A valine on one helix of BamHI, a bacterial restriction enzyme, lies at the heart of the site explored here. An 83-residue minibinder lays its fourth helix across this valine, while its first helix and opening loop cover the neighbouring surface. All structures and binding outcomes that follow are computational predictions, and none has been measured.

Target sequence: MITKLYNYRSGESVVPKDQLQGVCNILSSVNPHVRKNTVSEIREVILSGLAIQGWSGAFRIDVASKITISSYKDGIGLCLQTGNISRIYADLLKLQSLYLKGKIKAGIIILPQKVLAIKLASNMVSYERLVGELSIFNQVISMPLVIIGFNAEELL

Starting binder: GKESFNLSAFINMLAYAVKVEESHKEKIKAALKKEFMKDKEFKEILEKSKKSKNTLKVALKFFKFFKKKGIKKAKAIIKKVEQ

Here is the predicted structure of the unmutated complex.
């Protein structure tokens, strides 16, 4: 898949280069056509590739809670978001909570670019929307972030 | 655009997963590709990837191959190259 990166609060300077390159390599390994079940298959590929690279899978934000982020590795929290817009705000809150606890030093958020998101679902959050809105949350979101937007070549 | 699987990106992913030294990375990637091209199961997955309408399912087959025997092959090559 084709990717775009956005740095929030110098996220790329904090995320280890090898981890970030590893995530980008998973995304680059496939180039799907949009079809029925494409969302679930995209998620399975990304999460399986992260597991091979030693990412934890679902990581609880608190020992007493079932609330999770998508994955964790070596002080980096990761959220894969293919849901509606309200879910991205929950991801920001979860990652920020882990940052304030000292569990993470930066976050990664992976989500579709707008052209792909509208093809996958009518209400799916996009890379462009998150990037455009992040500055509104500057008083609340203090952690370094790398935002990774993916797209399919057929939509270029 | 034609649906496709990027073998180079897959090999790069494997090199990062097994923590290849940066100075050896290109040599090890070339050796990994050569070794995997000898494996019948890998070649079958690769040939299916050229004909497949669903590269996401093909990628999952490569990930299963990597977990099953690809990691072991990669570690053996790394030991040989980094000696």
């Amino acid at each position: 898949m084709i990717t775009k990166l956005y740095n929030y609060r110098s996220g790329e300077s904090v995320v280890p280069k090898d981890q970030l390159q590893g995530v980008c390599n998973i995304l680059s390994s496939v180039n799907p056509h949009v079809r029925k079940n494409t969302v679930s298959e995209i998620r399975e590929v990304i999460l399986s590739g992260l597991a091979i690279q030693g990412w934890s899978g679902a990581f609880r934000i608190d020992v007493a809670s079932k609330i999770t982020i998508s994955s964790y590795k070596d002080g980096i929290g990761l959220c894969l978001q293919t849901g509606n817009i309200s879910r991205i705000y929950a991801d920001l809150l979860k990652l920020q909570s882990l940052y304030l606890k000292g569990k993470i030093k930066a976050g990664i958020i992976i989500l579709p670019q707008k052209v792909l998101a509208i093809k996958l679902a009518s209400n799916m959050v996009s890379y462009e929307r998150l990037v455009g809105e992040l500055s509104i949350f500057n008083q609340v979101i203090s952690m370094p972030l790398v935002i990774i937007g993916f797209n399919a070549e057929e939509l270029l | 655009g034609k649906e496709s699987f990027n073998l180079s990106a897959f090999i790069n992913m494997l090199a990062y997963a097994v923590k290849v030294e940066e100075s050896h990375k290109e040599k090890i990637k070339a050796a990994l590709k050569k070794e995997f091209m000898k494996d019948k199961e890998f070649k079958e997955i690769l040939e299916k990837s050229k004909k497949s309408k669903n590269t996401l399912k093909v990628a999952l087959k490569f990930f299963k191959f990597f977990k099953k025997k690809g990691i072991k092959k990669a570690k053996a090559i790394i030991k040989k190259v980094e000696q």

Each candidate carries mutations in the binder and is compared with the reference, the best design up to that point.

## Candidate 1

Problem: What happens with phenylalanine 10 to leucine and lysine 53 to aspartate?

Solution: Computed binding goes up, and this becomes the reference. Position 10 still only grazes the target's Ser29, and position 53 keeps its backbone hydrogen bond to the target's Arg35. A negative charge may suit that arginine better than a positive one, though neither mutation is tested alone.

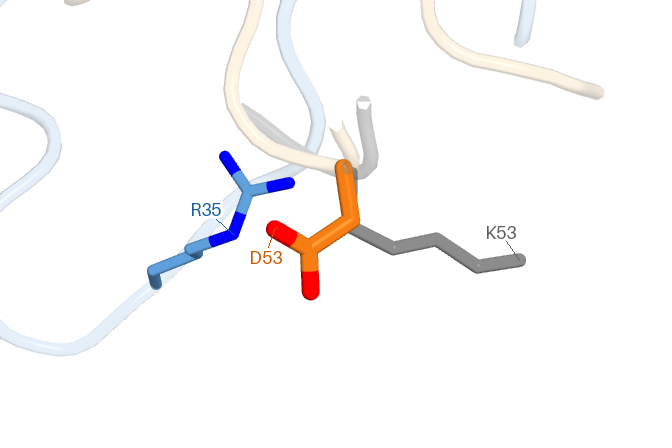
Lysine 53 to aspartate beside the target's Arg35, with the old side chain gray, the new one orange and target residues blue. In every panel, a dashed line is a polar contact in that particular model; some don't hold up in repeat predictions, and the text doesn't count them.

## Candidate 2

Problem: How does the binder take asparagine 6 to lysine, lysine 57 to glutamate and phenylalanine 63 to arginine?

Solution: Computed binding goes down sharply. The binder shifts to a different pose, with Lys6 leaving the target's Ser29 for its Glu41, Glu44 and Val45. Position 57 loses its salt bridge to Glu41, and Arg63 meets only the target's Ala51, abandoning the largely nonpolar patch that phenylalanine covered.

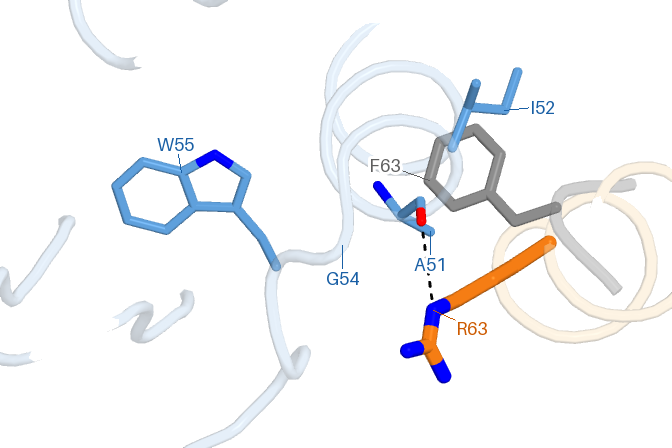
Phenylalanine 63 to arginine near the target's Ala51 and Ile52, with the old binder laid onto the new pose.

## Candidate 3

Problem: What comes of phenylalanine 5 to serine and asparagine 12 to tyrosine?

Solution: The pair is expected to hurt. Tyr12 merely brushes the target's Asn25, where asparagine sat snugly, and Ser5 gives up a faint touch on its Ser29. The binder's Glu3 also loses its salt bridge to the target's Arg35.

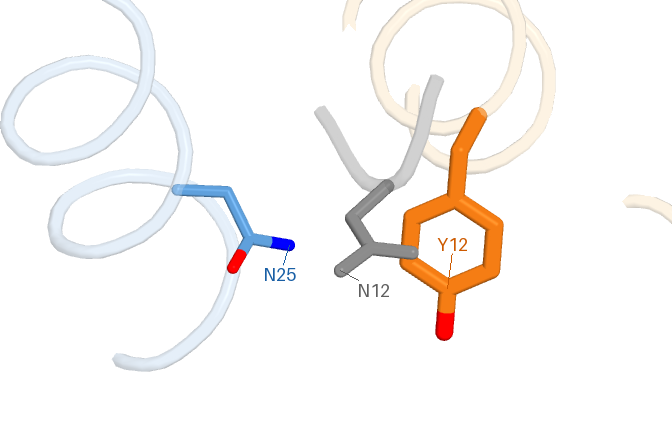
Asparagine 12 to tyrosine beside the target's Asn25.

## Candidate 4

Problem: Where do glutamate 3 to proline, asparagine 6 to aspartate and alanine 59 to serine lead?

Solution: Computed binding holds about steady, so the reference stays. Pro3 trades hydrogen bonds and a salt bridge for contact with the target's Asn31, His33 and Glu154. Asp6 lets go of the target's Ser29, and Ser59 leaves its Val45. The contacts do not explain why these losses cost so little.

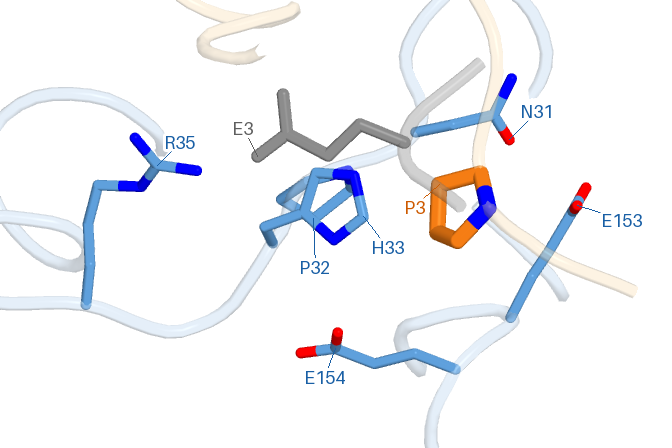
Glutamate 3 to proline near the target's Asn31, His33, Arg35 and Glu154.

## Candidate 5

Problem: What follows from asparagine 12 to serine and isoleucine 71 to serine?

Solution: Predicted binding barely moves, and neither is kept. Ser12 loosens against the target's Asn25, and Ser71 loses a marginal touch on its Ile52. A new backbone hydrogen bond from the binder's Met13 to the target's Gln53 may compensate.

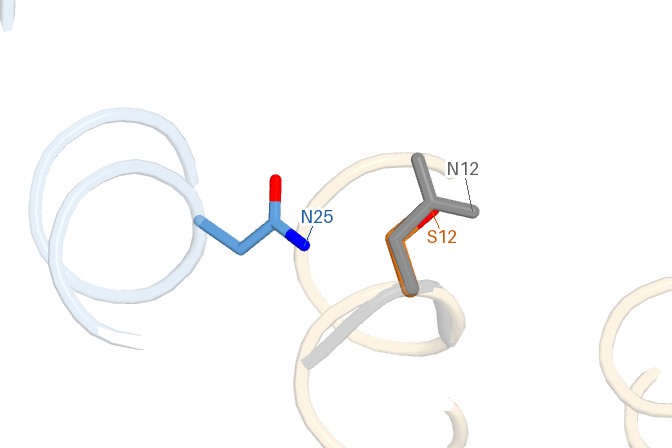
Asparagine 12 to serine next to the target's Asn25.

## Candidate 6

Problem: How do leucine 56 to valine and leucine 60 to valine fare?

Solution: They are expected to hurt badly, and no reliable complex emerges. In the reference, Leu56 nestles among the target's Val30, Pro32, Glu41, Ile42 and Val45, while Leu60 lies against its Glu44 and Val45. Valine is shorter and less comfortable in a helix, so lost reach or a disturbed helix could be responsible.

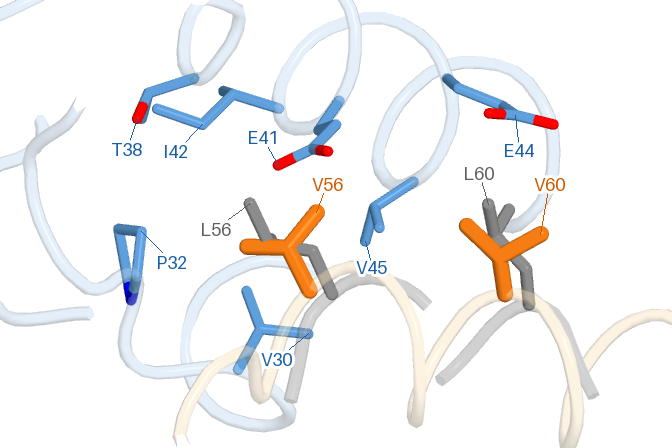
Leucines 56 and 60 to valine, facing the target's Val30, Ile42, Glu44 and Val45.

## Candidate 7

Problem: What about glutamate 3 to tyrosine, leucine 56 to phenylalanine and alanine 59 to tyrosine?

Solution: Computed binding goes down. Tyr3 hydrogen-bonds to the target's Glu154 but forfeits the Arg35 salt bridge. Phe56 keeps most of leucine's partners, while Tyr59 swaps the target's Val45 for its Val30. The binder's Asn6 detaches from the target's Ser29, suggesting that the rings crowd this corner.

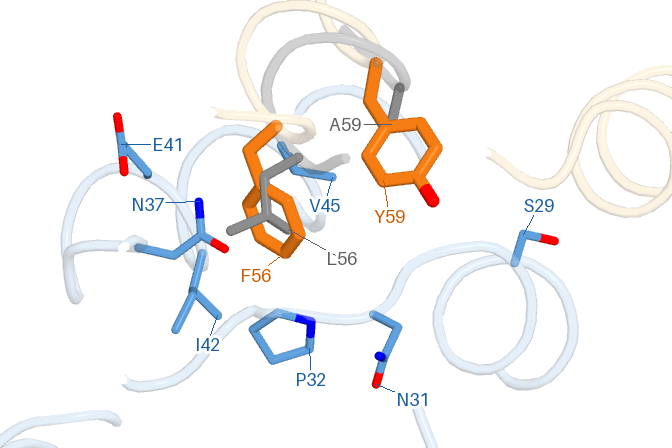
Leucine 56 to phenylalanine and alanine 59 to tyrosine near the target's Ser29, Pro32 and Val45.

## Candidate 8

Problem: What results from threonine 55 to glycine and alanine 59 to valine?

Solution: Computed binding goes up substantially, making this the reference. Alanine reached only the target's Val45, whereas Val59 spans its Val30 and Val45, plausibly filling a small hydrophobic gap. Thr55 only skimmed the target, and glycine may free some room. The binder's Asp53 also takes over from Glu3 in forming a salt bridge with the target's Arg35.

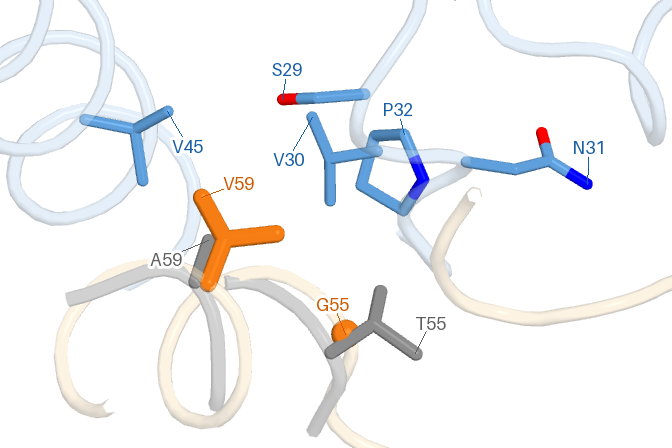
Alanine 59 to valine and threonine 55 to glycine by the target's Val30, Pro32 and Val45.

## Candidate 9

Problem: What do phenylalanine 5 to valine and isoleucine 71 to leucine bring?

Solution: Computed binding is essentially unchanged, and the reference stands. Val5, like phenylalanine, only skims the target's Ser29 and Val30. Leu71 settles more firmly against the target's Ile52, to no evident benefit.

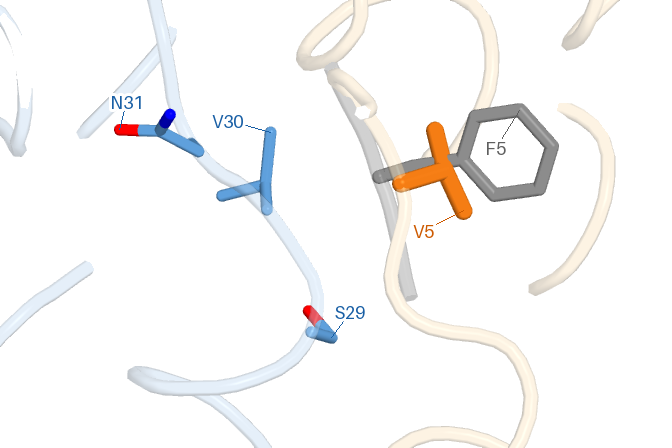
Phenylalanine 5 to valine near the target's Ser29, Val30 and Asn31.

## Candidate 10

Problem: What is the effect of lysine 2 to proline, methionine 13 to valine and alanine 17 to glycine?

Solution: The trio is expected to help and becomes the reference. Pro2 makes no lasting contact. Val13 keeps the target's Asn25, Ile26 and Gln53 but releases its Ile52, and Gly17 retreats from Ile52 and Gln53. Smaller side chains may let the first helix seat better, since the binder's Asn12 and Tyr16 gain hydrogen bonds to the target's Asn25 and Gln21, respectively.

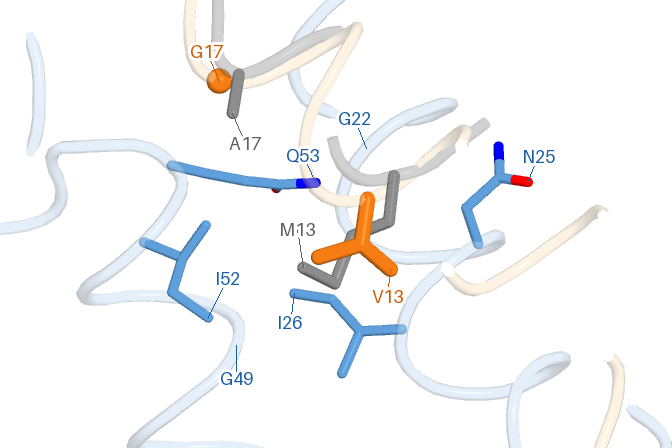
Methionine 13 to valine and alanine 17 to glycine facing the target's Asn25, Ile26, Ile52 and Gln53.

## Candidate 11

Problem: How do alanine 9 to valine, leucine 10 to isoleucine and glutamate 22 to valine play out?

Solution: Computed binding goes down. Val9 keeps the target's Ser28 and Ser29, Ile10 slackens against Ser29, and position 22 stays off the interface. The binder's Ser4 and Asn6 lose backbone hydrogen bonds to the target's Asn31 and Ser29, perhaps because the branched replacements nudge the opening loop away.

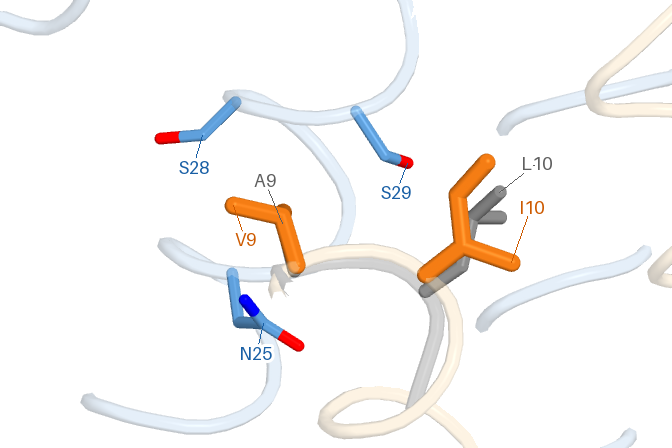
Alanine 9 to valine and leucine 10 to isoleucine near the target's Ser28 and Ser29.

## Candidate 12

Problem: What happens after phenylalanine 63 to leucine and phenylalanine 66 to proline?

Solution: Computed binding goes down steeply, with no trustworthy placement of the binder. Phe63 had covered the target's Val45, Ser48, Gly49 and Ile52, with Phe66 also resting on Ile52. Leucine offers less surface and proline tends to break helices, so either could be to blame.

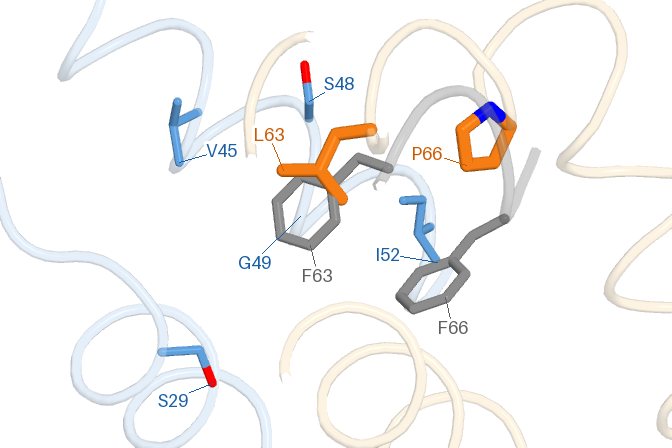
Phenylalanine 63 to leucine and phenylalanine 66 to proline opposite the target's Val45, Gly49 and Ile52.

## Candidate 13

Problem: Where do asparagine 12 to serine and phenylalanine 63 to glutamate leave the design?

Solution: They are expected to hurt severely, and the binder's position is uncertain. Asn12 had hydrogen-bonded to the target's Asn25, but serine was tolerated here on an earlier reference. Suspicion therefore falls on Glu63, which substitutes a charge for a ring that covered largely nonpolar surface.

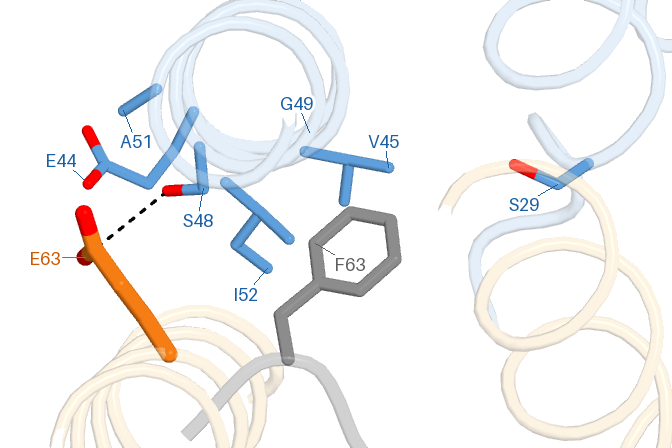
Phenylalanine 63 to glutamate near the target's Val45, Ser48, Gly49 and Ile52.

## Candidate 14

Problem: What do glycine 1 to asparagine and glutamate 3 to proline do?

Solution: Predicted binding stays about level, and both are dropped. Position 1 has no stable partner either way. Pro3 loses a backbone hydrogen bond to the target's Asn31, suggesting that the binder's tip contributes little.

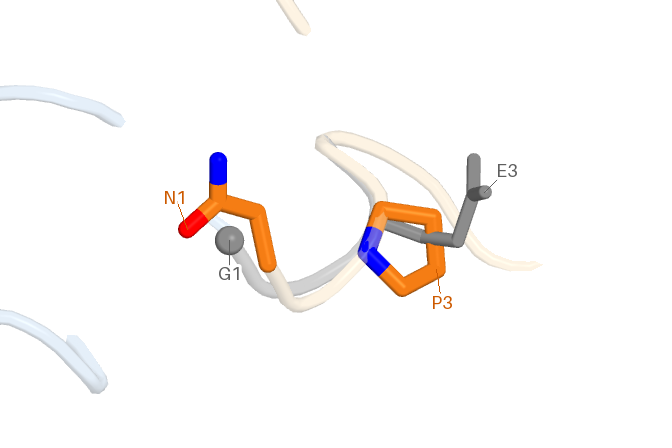
Glutamate 3 to proline and glycine 1 to asparagine, with no target residue near enough to draw.

## Candidate 15

Problem: How does the design respond to proline 2 to leucine, tyrosine 16 to histidine and glutamate 22 to tyrosine?

Solution: Computed binding goes down a long way. Leu2 finds the target's Glu153 and Glu154, and Tyr22 has no steady partner. His16 hydrogen-bonds to the backbone of the target's Asp18 but loses its Gln21 and Asn25, possibly for lack of reach. The binder's Asn12 hydrogen bond to Asn25 and its Asp53 salt bridge to Arg35 vanish too.

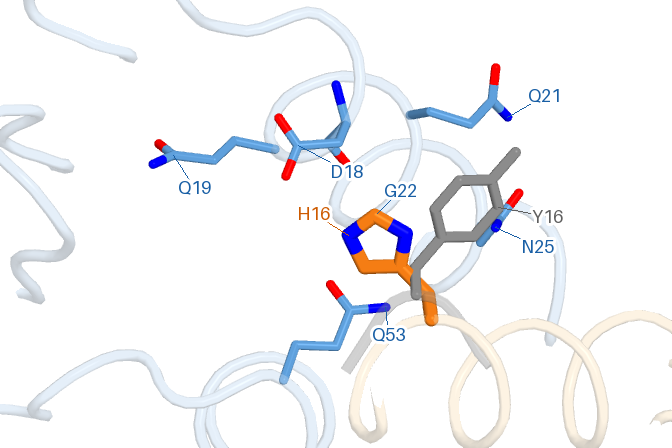
Tyrosine 16 to histidine among the target's Asp18, Gln21, Gly22 and Asn25.

## Candidate 16

Problem: What comes of alanine 9 to valine and tyrosine 16 to tryptophan?

Solution: This combination is expected to hurt. Trp16 covers the same target residues as tyrosine but loses the hydrogen bond to Gln21, and Val9 slips off the target's Ser28. Both candidates carrying Val9 fall behind, so tryptophan may not be the cause.

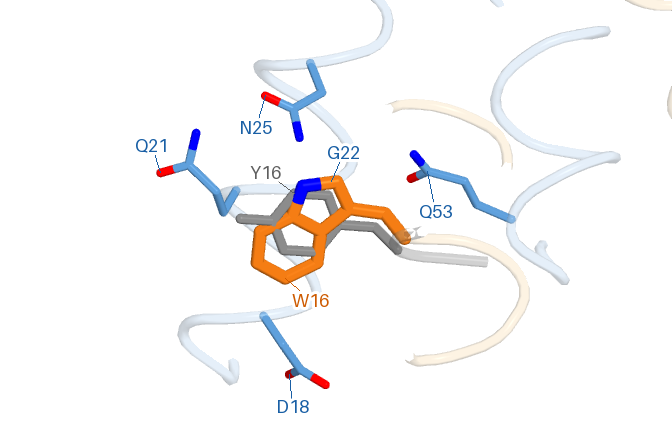
Tyrosine 16 to tryptophan against the target's Asp18, Gln21, Gly22 and Asn25.

## Candidate 17

Problem: How about alanine 9 to serine and tyrosine 16 to arginine?

Solution: Computed binding is much the same, so the reference remains. Ser9 stays small and hydrogen-bonds to the target's Ser28. Arg16 forms a salt bridge with the target's Asp18 and a hydrogen bond to its Asn25, which may offset the bonds that Tyr16 and Asn12 made.

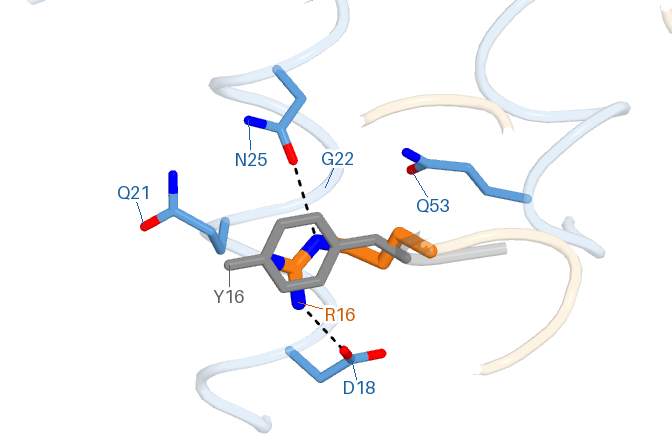
Tyrosine 16 to arginine near the target's Asp18, Gln21 and Asn25.

## Candidate 18

Problem: What follows from lysine 57 to methionine and valine 59 to phenylalanine?

Solution: Computed binding goes down heavily. Met57 still touches the target's Glu41 but cannot form the salt bridge. Phe59 leaves the target's Val45 for its Ser29, and the binder's Ser4 and Asn6 lose their backbone bonds to the target. As with tyrosine here, the ring seems too bulky.

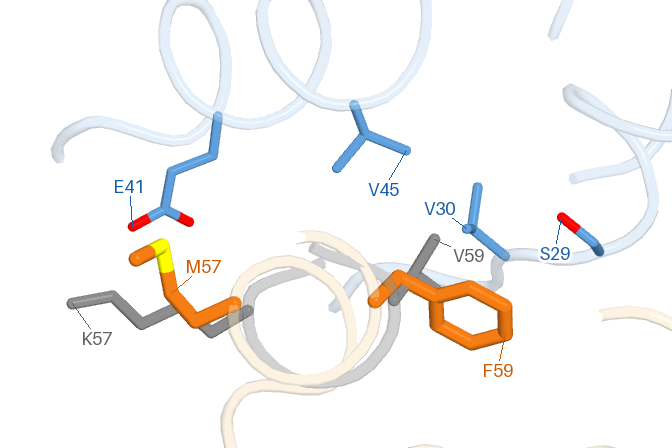
Valine 59 to phenylalanine and lysine 57 to methionine near the target's Ser29, Val30, Glu41 and Val45.

## What the predictions favor

The best design overall is candidate 10, with a confidently modelled interface and far better computed binding than the start. It carries Pro2, Leu10, Val13, Gly17, Asp53, Gly55 and Val59.

Final binder: GPESFNLSALINVLAYGVKVEESHKEKIKAALKKEFMKDKEFKEILEKSKKSDNGLKVVLKFFKFFKKKGIKKAKAIIKKVEQ

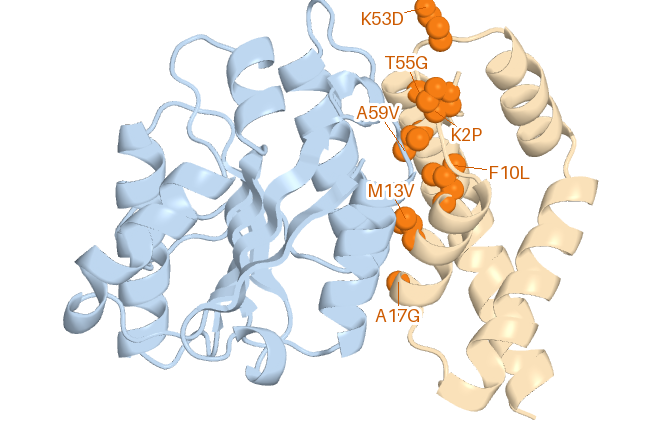
The final complex, with the target pale blue, the binder pale orange and side chains that differ from the start as orange spheres.

Because mutations came in groups, preferences at single positions are inferences. Above all, the predictions favor a hydrophobic face on the binder's fourth helix, running from the target's Val30 across Val45 to Ile52. That means leucines at 56 and 60, a compact valine at 59 beside Gly55, and phenylalanines at 63 and 66. At the edge, the binder's Lys57 and Asp53 complement the target's Glu41 and Arg35.

On the first helix, the predictions favor small residues at 9, 13 and 17, and a long, hydrogen-bonding tyrosine or arginine at 16. The binder's tip and position 71 look more forgiving. They disfavor rings at 59, valine at 9, shortening both leucines at 56 and 60, removing the positive charge at 57, and replacing the binder's Phe63, where every substitution tried came with a large drop in computed binding.